The starting design is a 71-residue minibinder against a PQQ-dependent sugar dehydrogenase from Alphaproteobacteria. All structures and outcomes here are model predictions, untested by experiment.

Target sequence: MNKIFSFLFLMLFACESYANSIIVGNLGSKIRGEVVSTFSYPWSFSFLNNDHLLVATKPGKIWLMDSSGSKIEVENMVSVEYGGQGGMGDVVPHPNYSENYNIYFSYITSDDGGKTRYAVVDRAILRDLSSPKLESRERIWEQFPAVIGKGHFSHRIAFGPKGSVQENKIFITSGDRQMQDPAQMWDTNFGKIVRLNDDGSVPQDNPFKNRGELAKTFWTTGHRNALGLAFDQKNQLWANEMGPRHGDELNLIVPGSNYGWPLVSEGNHYNGAVIPPHDTRPEFTSPVAYWVPTLAPSGLTFYFGNEFKEWQGQAFLGGLKGKSLVRLKFKDEQVIEEERFSWRVRVRDVEVQNSGSVWVIEDGSNARLIKFSSPN

Starting binder: DDYDDDQGSKEGLTKKETRAEFRNMYIIVLKYRTRNQLRELRENGGTLEQMRKVLRDARKELKQILAKYPD

The predicted pose of the binder on its target:
Amino acid sequence: MNKIFSFLFLMLFACESYANSIIVGNLGSKIRGEVVSTFSYPWSFSFLNNDHLLVATKPGKIWLMDSSGSKIEVENMVSVEYGGQGGMGDVVPHPNYSENYNIYFSYITSDDGGKTRYAVVDRAILRDLSSPKLESRERIWEQFPAVIGKGHFSHRIAFGPKGSVQENKIFITSGDRQMQDPAQMWDTNFGKIVRLNDDGSVPQDNPFKNRGELAKTFWTTGHRNALGLAFDQKNQLWANEMGPRHGDELNLIVPGSNYGWPLVSEGNHYNGAVIPPHDTRPEFTSPVAYWVPTLAPSGLTFYFGNEFKEWQGQAFLGGLKGKSLVRLKFKDEQVIEEERFSWRVRVRDVEVQNSGSVWVIEDGSNARLIKFSSPN
Amino acid sequence: DDYDDDQGSKEGLTKKETRAEFRNMYIIVLKYRTRNQLRELRENGGTLEQMRKVLRDARKELKQILAKYPD
């Protein structure tokens, strides 16, 4: 009797208190969560300034939320092709948003009524935060070609840090569209990370400029489905991507490198066929870390802030299948520590607020936006 | 969901339909590459023999695509 009641009491507290209680990582670190809001099928969020953030939801909406938790839909949105893994994707302000009011967002579109689909990135002006509305929308990037299927769009966006050699450059992950072999081809941008100027024009110093018209945009090749893309405090670019059956990766992104998909992987085909691991083909760049069993990594960011001083320069990424917030510590660009914070939900995206709190958004129809702060 | 890959088949398509979609994608890419190669040759004073080689190489690749992704 008492053991049954104690068990039910613990389960009820565990289910109800995760959002407003201490979460203890598997290595003993503690974070305090506060539920800020909820969204239906979010894919990404970004801080716009100290008091505002944007949330993109897959059905085709961008929400502006203020520090009180009040939220309003951004008007004049595009129609998106929602379905499967696709719909509205990333939303990121330009690093100089306070001066230029540009936001960038990725989404799925079609020219044939949804039969074939491709990812795109647009930019637009978002100026009046009391009545938010997209203005001056401009296409800056497109996946090619349009194909049937609803998976592996990737379309994560990262800007080069202010003051770095990558200032005013935009980086975009482009998935293999579940087609595999195109990740090694020059005449399609499937399975690539691309680098553009912030207006969508092609930088003259891209590493594959002599390989063809699309290849002029390529920064790296041989990717599968990279949902995380972020610069660290040393201005190095990192990406995490989903593997096939297992073998999700964290990669240090080196210009001109080939990450080997689908010729090598740390996982295998879902039909059971073996894929050679990276160490069999040294011409391909190996991941810095990989996951067997699968994590299904989502958003990626690097910590810089004063609230968790011990975490300076460390990475945070979401785990969808892994149902966790993941912290990675580095030494000489190698992972030396992995900690998982779990409250048994899929984590879709993660960002660090300038104040130093770590924010996540859950995946699904009633996804919570959660602010994590130091319990101290 | 996007944490697990599907097994290479398109949702709601038979294996035959999926194979046809892969075939079509590769043909689109082949046409794109061939048109760009011919355009570059025209713009840079290419010879008829160089253009014929581009077309021969394209026909060879098309045969390989059709063999790999048959009806």

The binder sits mostly on target loops. Aspartates in its first helix pair with target Arg224 and Arg346, and the following loop rests against target Ile148. Its second helix lays Phe22, Met25, Ile28, Val29 and Tyr32 across a largely nonpolar target patch that includes Phe144, Pro145, Val147 and Met179. Each candidate is built from and compared with the parent, the best design so far.

Problem: Can I order E11S/R33Y without worrying about losing binding?

Solution: No, binding likely drops sharply, and the parent stays. In the parent, binder Glu11 only grazes target Lys150, while binder Arg33 forms a salt bridge with target Asp187. The candidate cannot be placed reliably on the target, so a poor fit of the bulky tyrosine is only a guess.

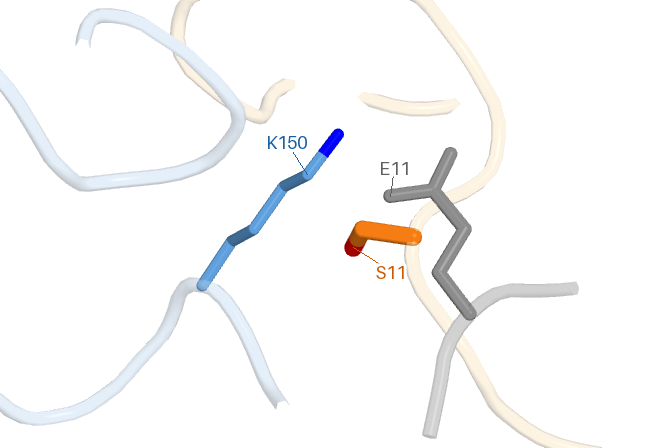
E11S beside target Lys150, with the old side chain gray, the new one orange and the target blue. These views use one predicted model apiece and draw its polar contacts as dashes; the description keeps to bonds found in a majority of the models.

Problem: Does F22E/R33T sacrifice binding strength?

Solution: No, predicted strength is preserved, though the parent is retained. Binder Glu22 lies against target Met179 as the phenylalanine does, and binder Thr33 replaces the salt bridge to target Asp187 with a hydrogen bond. The bridge therefore seems dispensable, although new hydrogen bonds from the binder's loop may compensate.

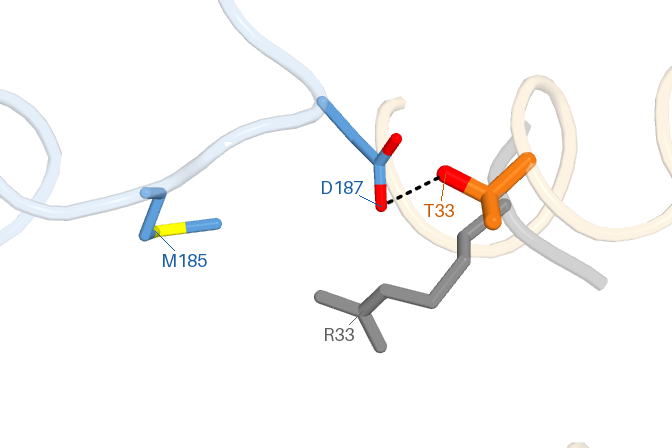
R33T with target Met185 and Asp187.

Problem: How does S9G/T18I compare with the parent in affinity?

Solution: It is predicted to outperform the parent and takes its place. Binder Ser9 has no steady partner, whereas Gly9 makes a backbone-to-backbone hydrogen bond with target Lys150. Glycine's conformational freedom may help the loop settle there. Binder position 18 makes no lasting contact either way, but its contribution cannot be separated out.

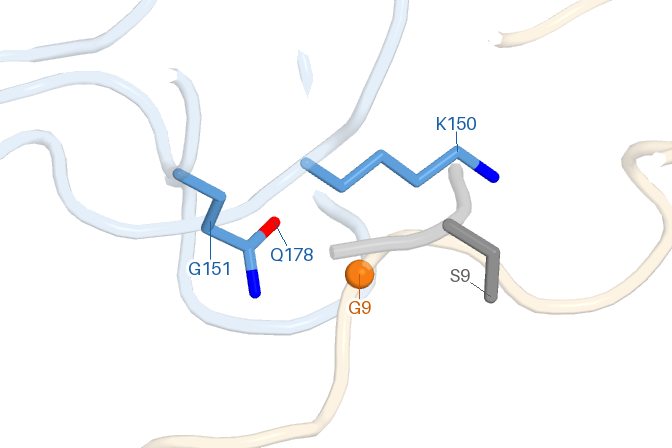
S9G with target Lys150, Gly151 and Gln178.

Problem: Does Y3H/M25F bring about stronger binding than the parent's?

Solution: Yes, stronger binding is predicted, and both substitutions carry forward. Binder Phe25 keeps the methionine's contacts with target Pro145, Val147, Met179 and Pro182, and also reaches Met185, Thr188 and Phe190. The broad ring plausibly fills this hydrophobic pocket more completely. Binder position 3 merely loses a glancing contact with target Lys321, though neither change is tested alone.

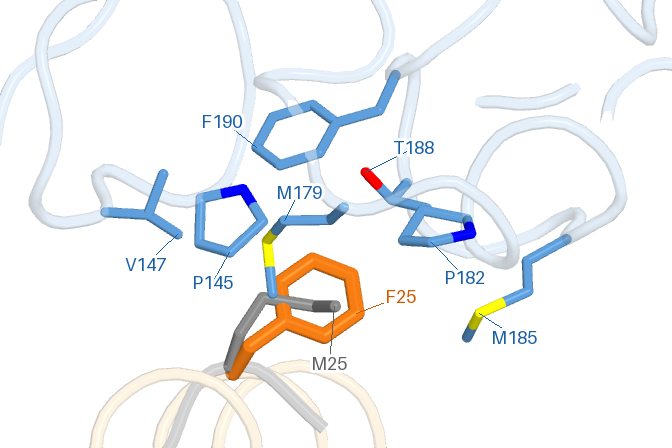
M25F among target Pro145, Val147, Met179, Pro182, Met185, Thr188 and Phe190.

Problem: What's the binding verdict on F25V/V29Y?

Solution: Unfavorable: far weaker binding is expected, so the parent stands. No dependable bound structure emerges. Valine is probably too small for the pocket that binder Phe25 fills, and tyrosine may crowd the spot where binder Val29 meets target Pro145 and Asp187.

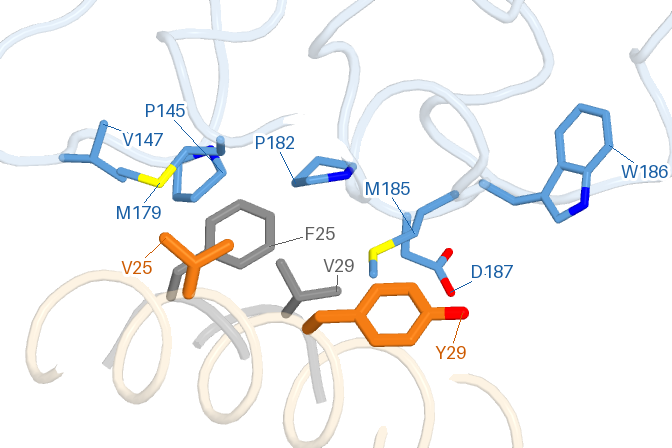
F25V/V29Y with target residues including Pro145, Met179, Met185 and Asp187.

Problem: Is E21P/F25I neutral as far as binding goes?

Solution: No, it is predicted to be highly detrimental and is dropped. Binder Ile25 misses target Met179, Met185 and Thr188, binder Pro21 loses the glutamate's hydrogen bond to the backbone of target Ile148, and the binder shifts. An underfilled pocket and a helix distorted by proline are both plausible causes.

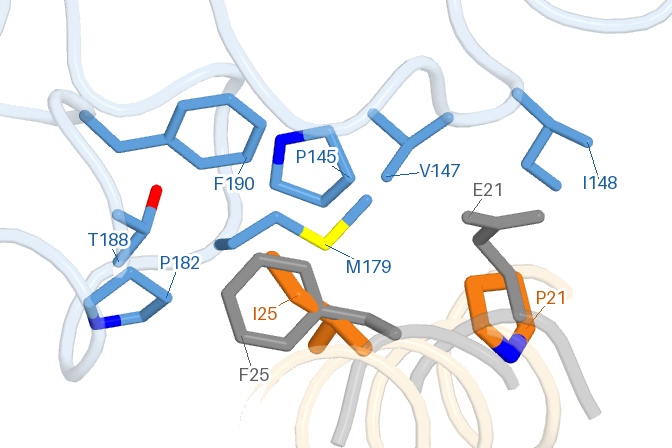
E21P/F25I with target residues including Val147, Ile148, Met179 and Phe190.

Problem: Can I order D5A/E21M without losing binding?

Solution: Yes, binding should hold steady, and the parent remains. Binder Ala5 gives up a salt bridge to target Arg346 but forms a backbone hydrogen bond with it, and removes a negative charge near target Asp363. These effects may cancel. Binder Met21 loses the hydrogen bond to target Ile148 while gaining contact with Met179.

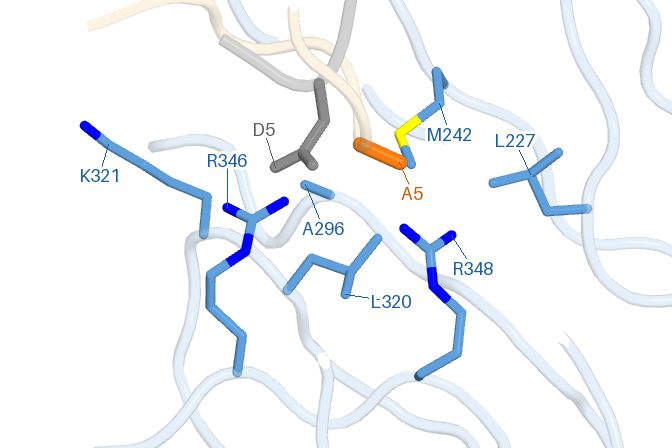
D5A with target residues including Met242, Leu320 and Arg346.

Problem: Does H3D/T14P sacrifice binding strength?

Solution: Yes, computed strength falls, so neither substitution is kept. Unlike His3, binder Asp3 finds a partner, forming a salt bridge with target Arg348. However, the binder moves and its Asp5 loses the bridge to target Arg346, so one charge pair may come at the expense of another. Binder position 14 has no steady contact before or after, though proline could reshape the loop.

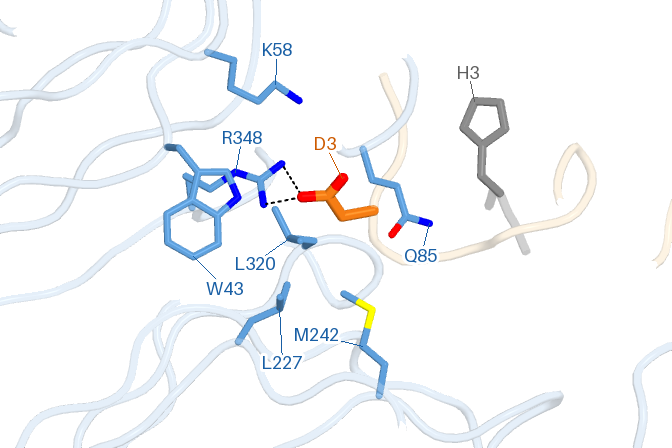
H3D with target residues including Gln85, Leu320 and Arg348.

Problem: How does the affinity of F25M/N36H compare with the parent's?

Solution: It falls far short in the prediction and is set aside. Returning binder position 25 to methionine forfeits contact with target Met185, Thr188 and Phe190. Binder His36 leans on target Glu213, which Asn36 only brushes. The lost ring is the likelier cause, given the other results at position 25, but the histidine may contribute.

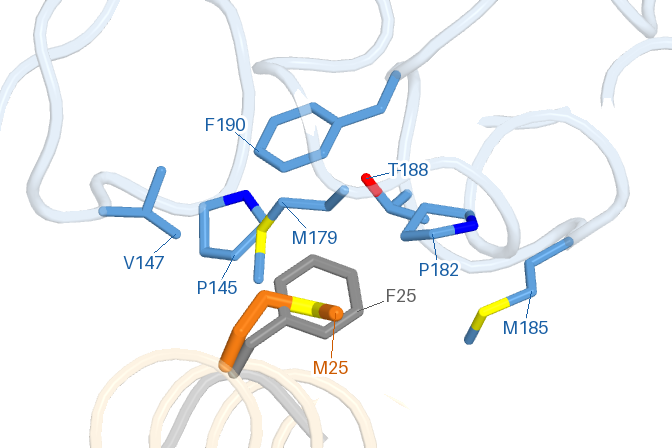
F25M among target Pro145, Val147, Met179, Pro182, Met185, Thr188 and Phe190.

Problem: Does K10W/E21G bring about stronger binding than the parent's?

Solution: Yes, modelled binding strengthens, and this becomes the parent. Binder Lys10 hydrogen-bonds to the backbone of target Gln178, whereas Trp10 spreads over target Ile148, Gly149 and Gln178. Binder Gly21 gives up nearly all the glutamate's contact with target Val147 and Ile148. The flat indole may take over covering this loop, perhaps using room that glycine frees.

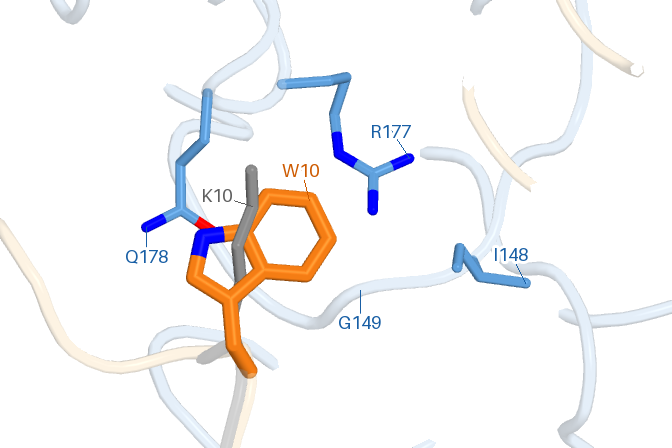
K10W with target Ile148, Gly149, Arg177 and Gln178.

Problem: What's the binding verdict on D2S/K68R?

Solution: Indifferent: no real change is predicted, and the parent stays. Binder position 2 trades a salt bridge with target Lys323 for simple contact with Arg346. Binder Arg68 forms a bridge to target Asp181, which the lysine scarcely reaches. The gain may offset the loss.

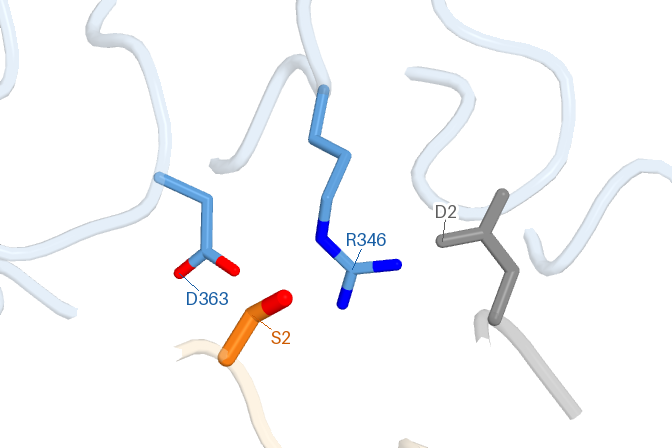
D2S with target Arg346 and Asp363.

Problem: Is G8L/Y32F neutral for binding?

Solution: Yes, it is predicted to be neutral and is not carried forward. Binder Phe32 keeps the tyrosine's contacts with target Phe144, Asp187 and Leu214 and adds Glu213, suggesting that the hydroxyl is unnecessary. Binder Leu8 loses the glycine's backbone hydrogen bonds to target Gln85 and Gln178, while binder Arg39 gains a possibly compensating salt bridge with target Glu213.

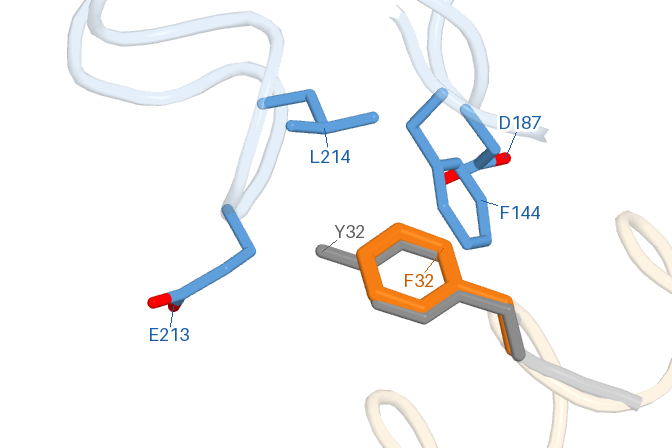
Y32F with target Phe144, Asp187, Glu213 and Leu214.

Problem: Can I order G21R/F22Y without worrying about losing binding?

Solution: No, binding likely drops, and the parent is kept. Binder Arg21 adds hydrogen bonds to the target backbone at Ile148 and Arg177, and binder Tyr22 keeps the contact with target Met179. Yet the binder repositions, and its Asp6 loses hydrogen bonds to target His152 and Tyr270. Accommodating the larger side chains may disturb the first helix.

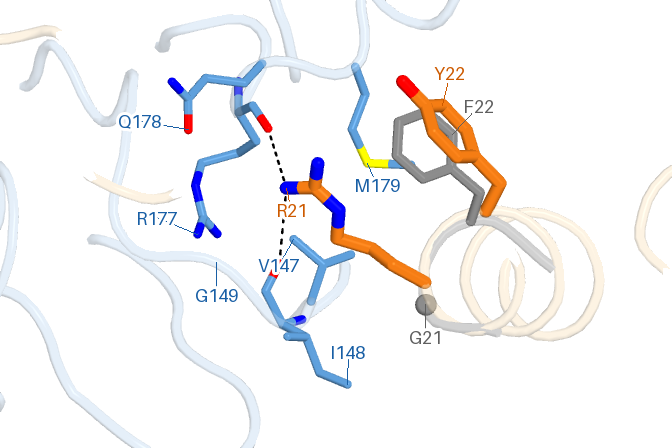
G21R/F22Y with target residues including Ile148, Arg177 and Met179.

The best design overall carries Y3H/S9G/K10W/T18I/E21G/M25F and is predicted to bind far better than the start.

Final binder: DDHDDDQGGWEGLTKKEIRAGFRNFYIIVLKYRTRNQLRELRENGGTLEQMRKVLRDARKELKQILAKYPD

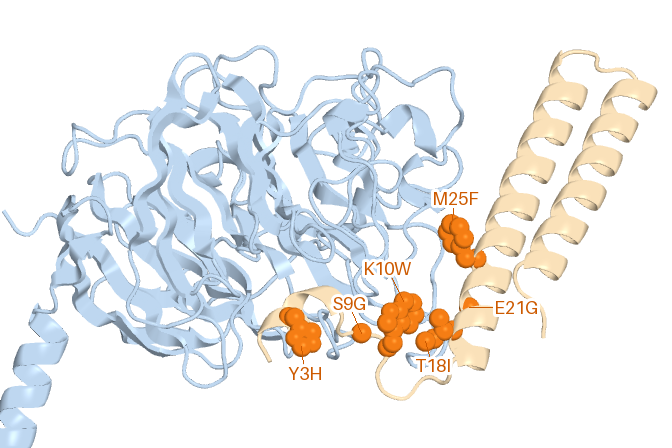
The final complex, with the target pale blue, the binder pale orange and side chains that differ from the start as orange spheres.

Against this target, the predictions favor phenylalanine at binder position 25, in the pocket lined by target Pro145, Met179 and Phe190. Around it, the favored binder keeps nonpolar Ile28 and Val29 and an aromatic ring at 32. In its loop, Gly9 bonds to the target backbone and Trp10, accompanied by Gly21, covers target Ile148. Binder Asp6 holds the first helix against target His152, Arg224 and Tyr270.

Salt bridges from binder positions 2, 5 and 33 appear exchangeable. Although every substitution comes paired with another, the predictions argue against smaller, nonaromatic residues at 25 and, more tentatively, against proline at 21 or tyrosine at 29 or 33. They also disfavor new polar contacts that come with a displaced binder and broken bonds elsewhere.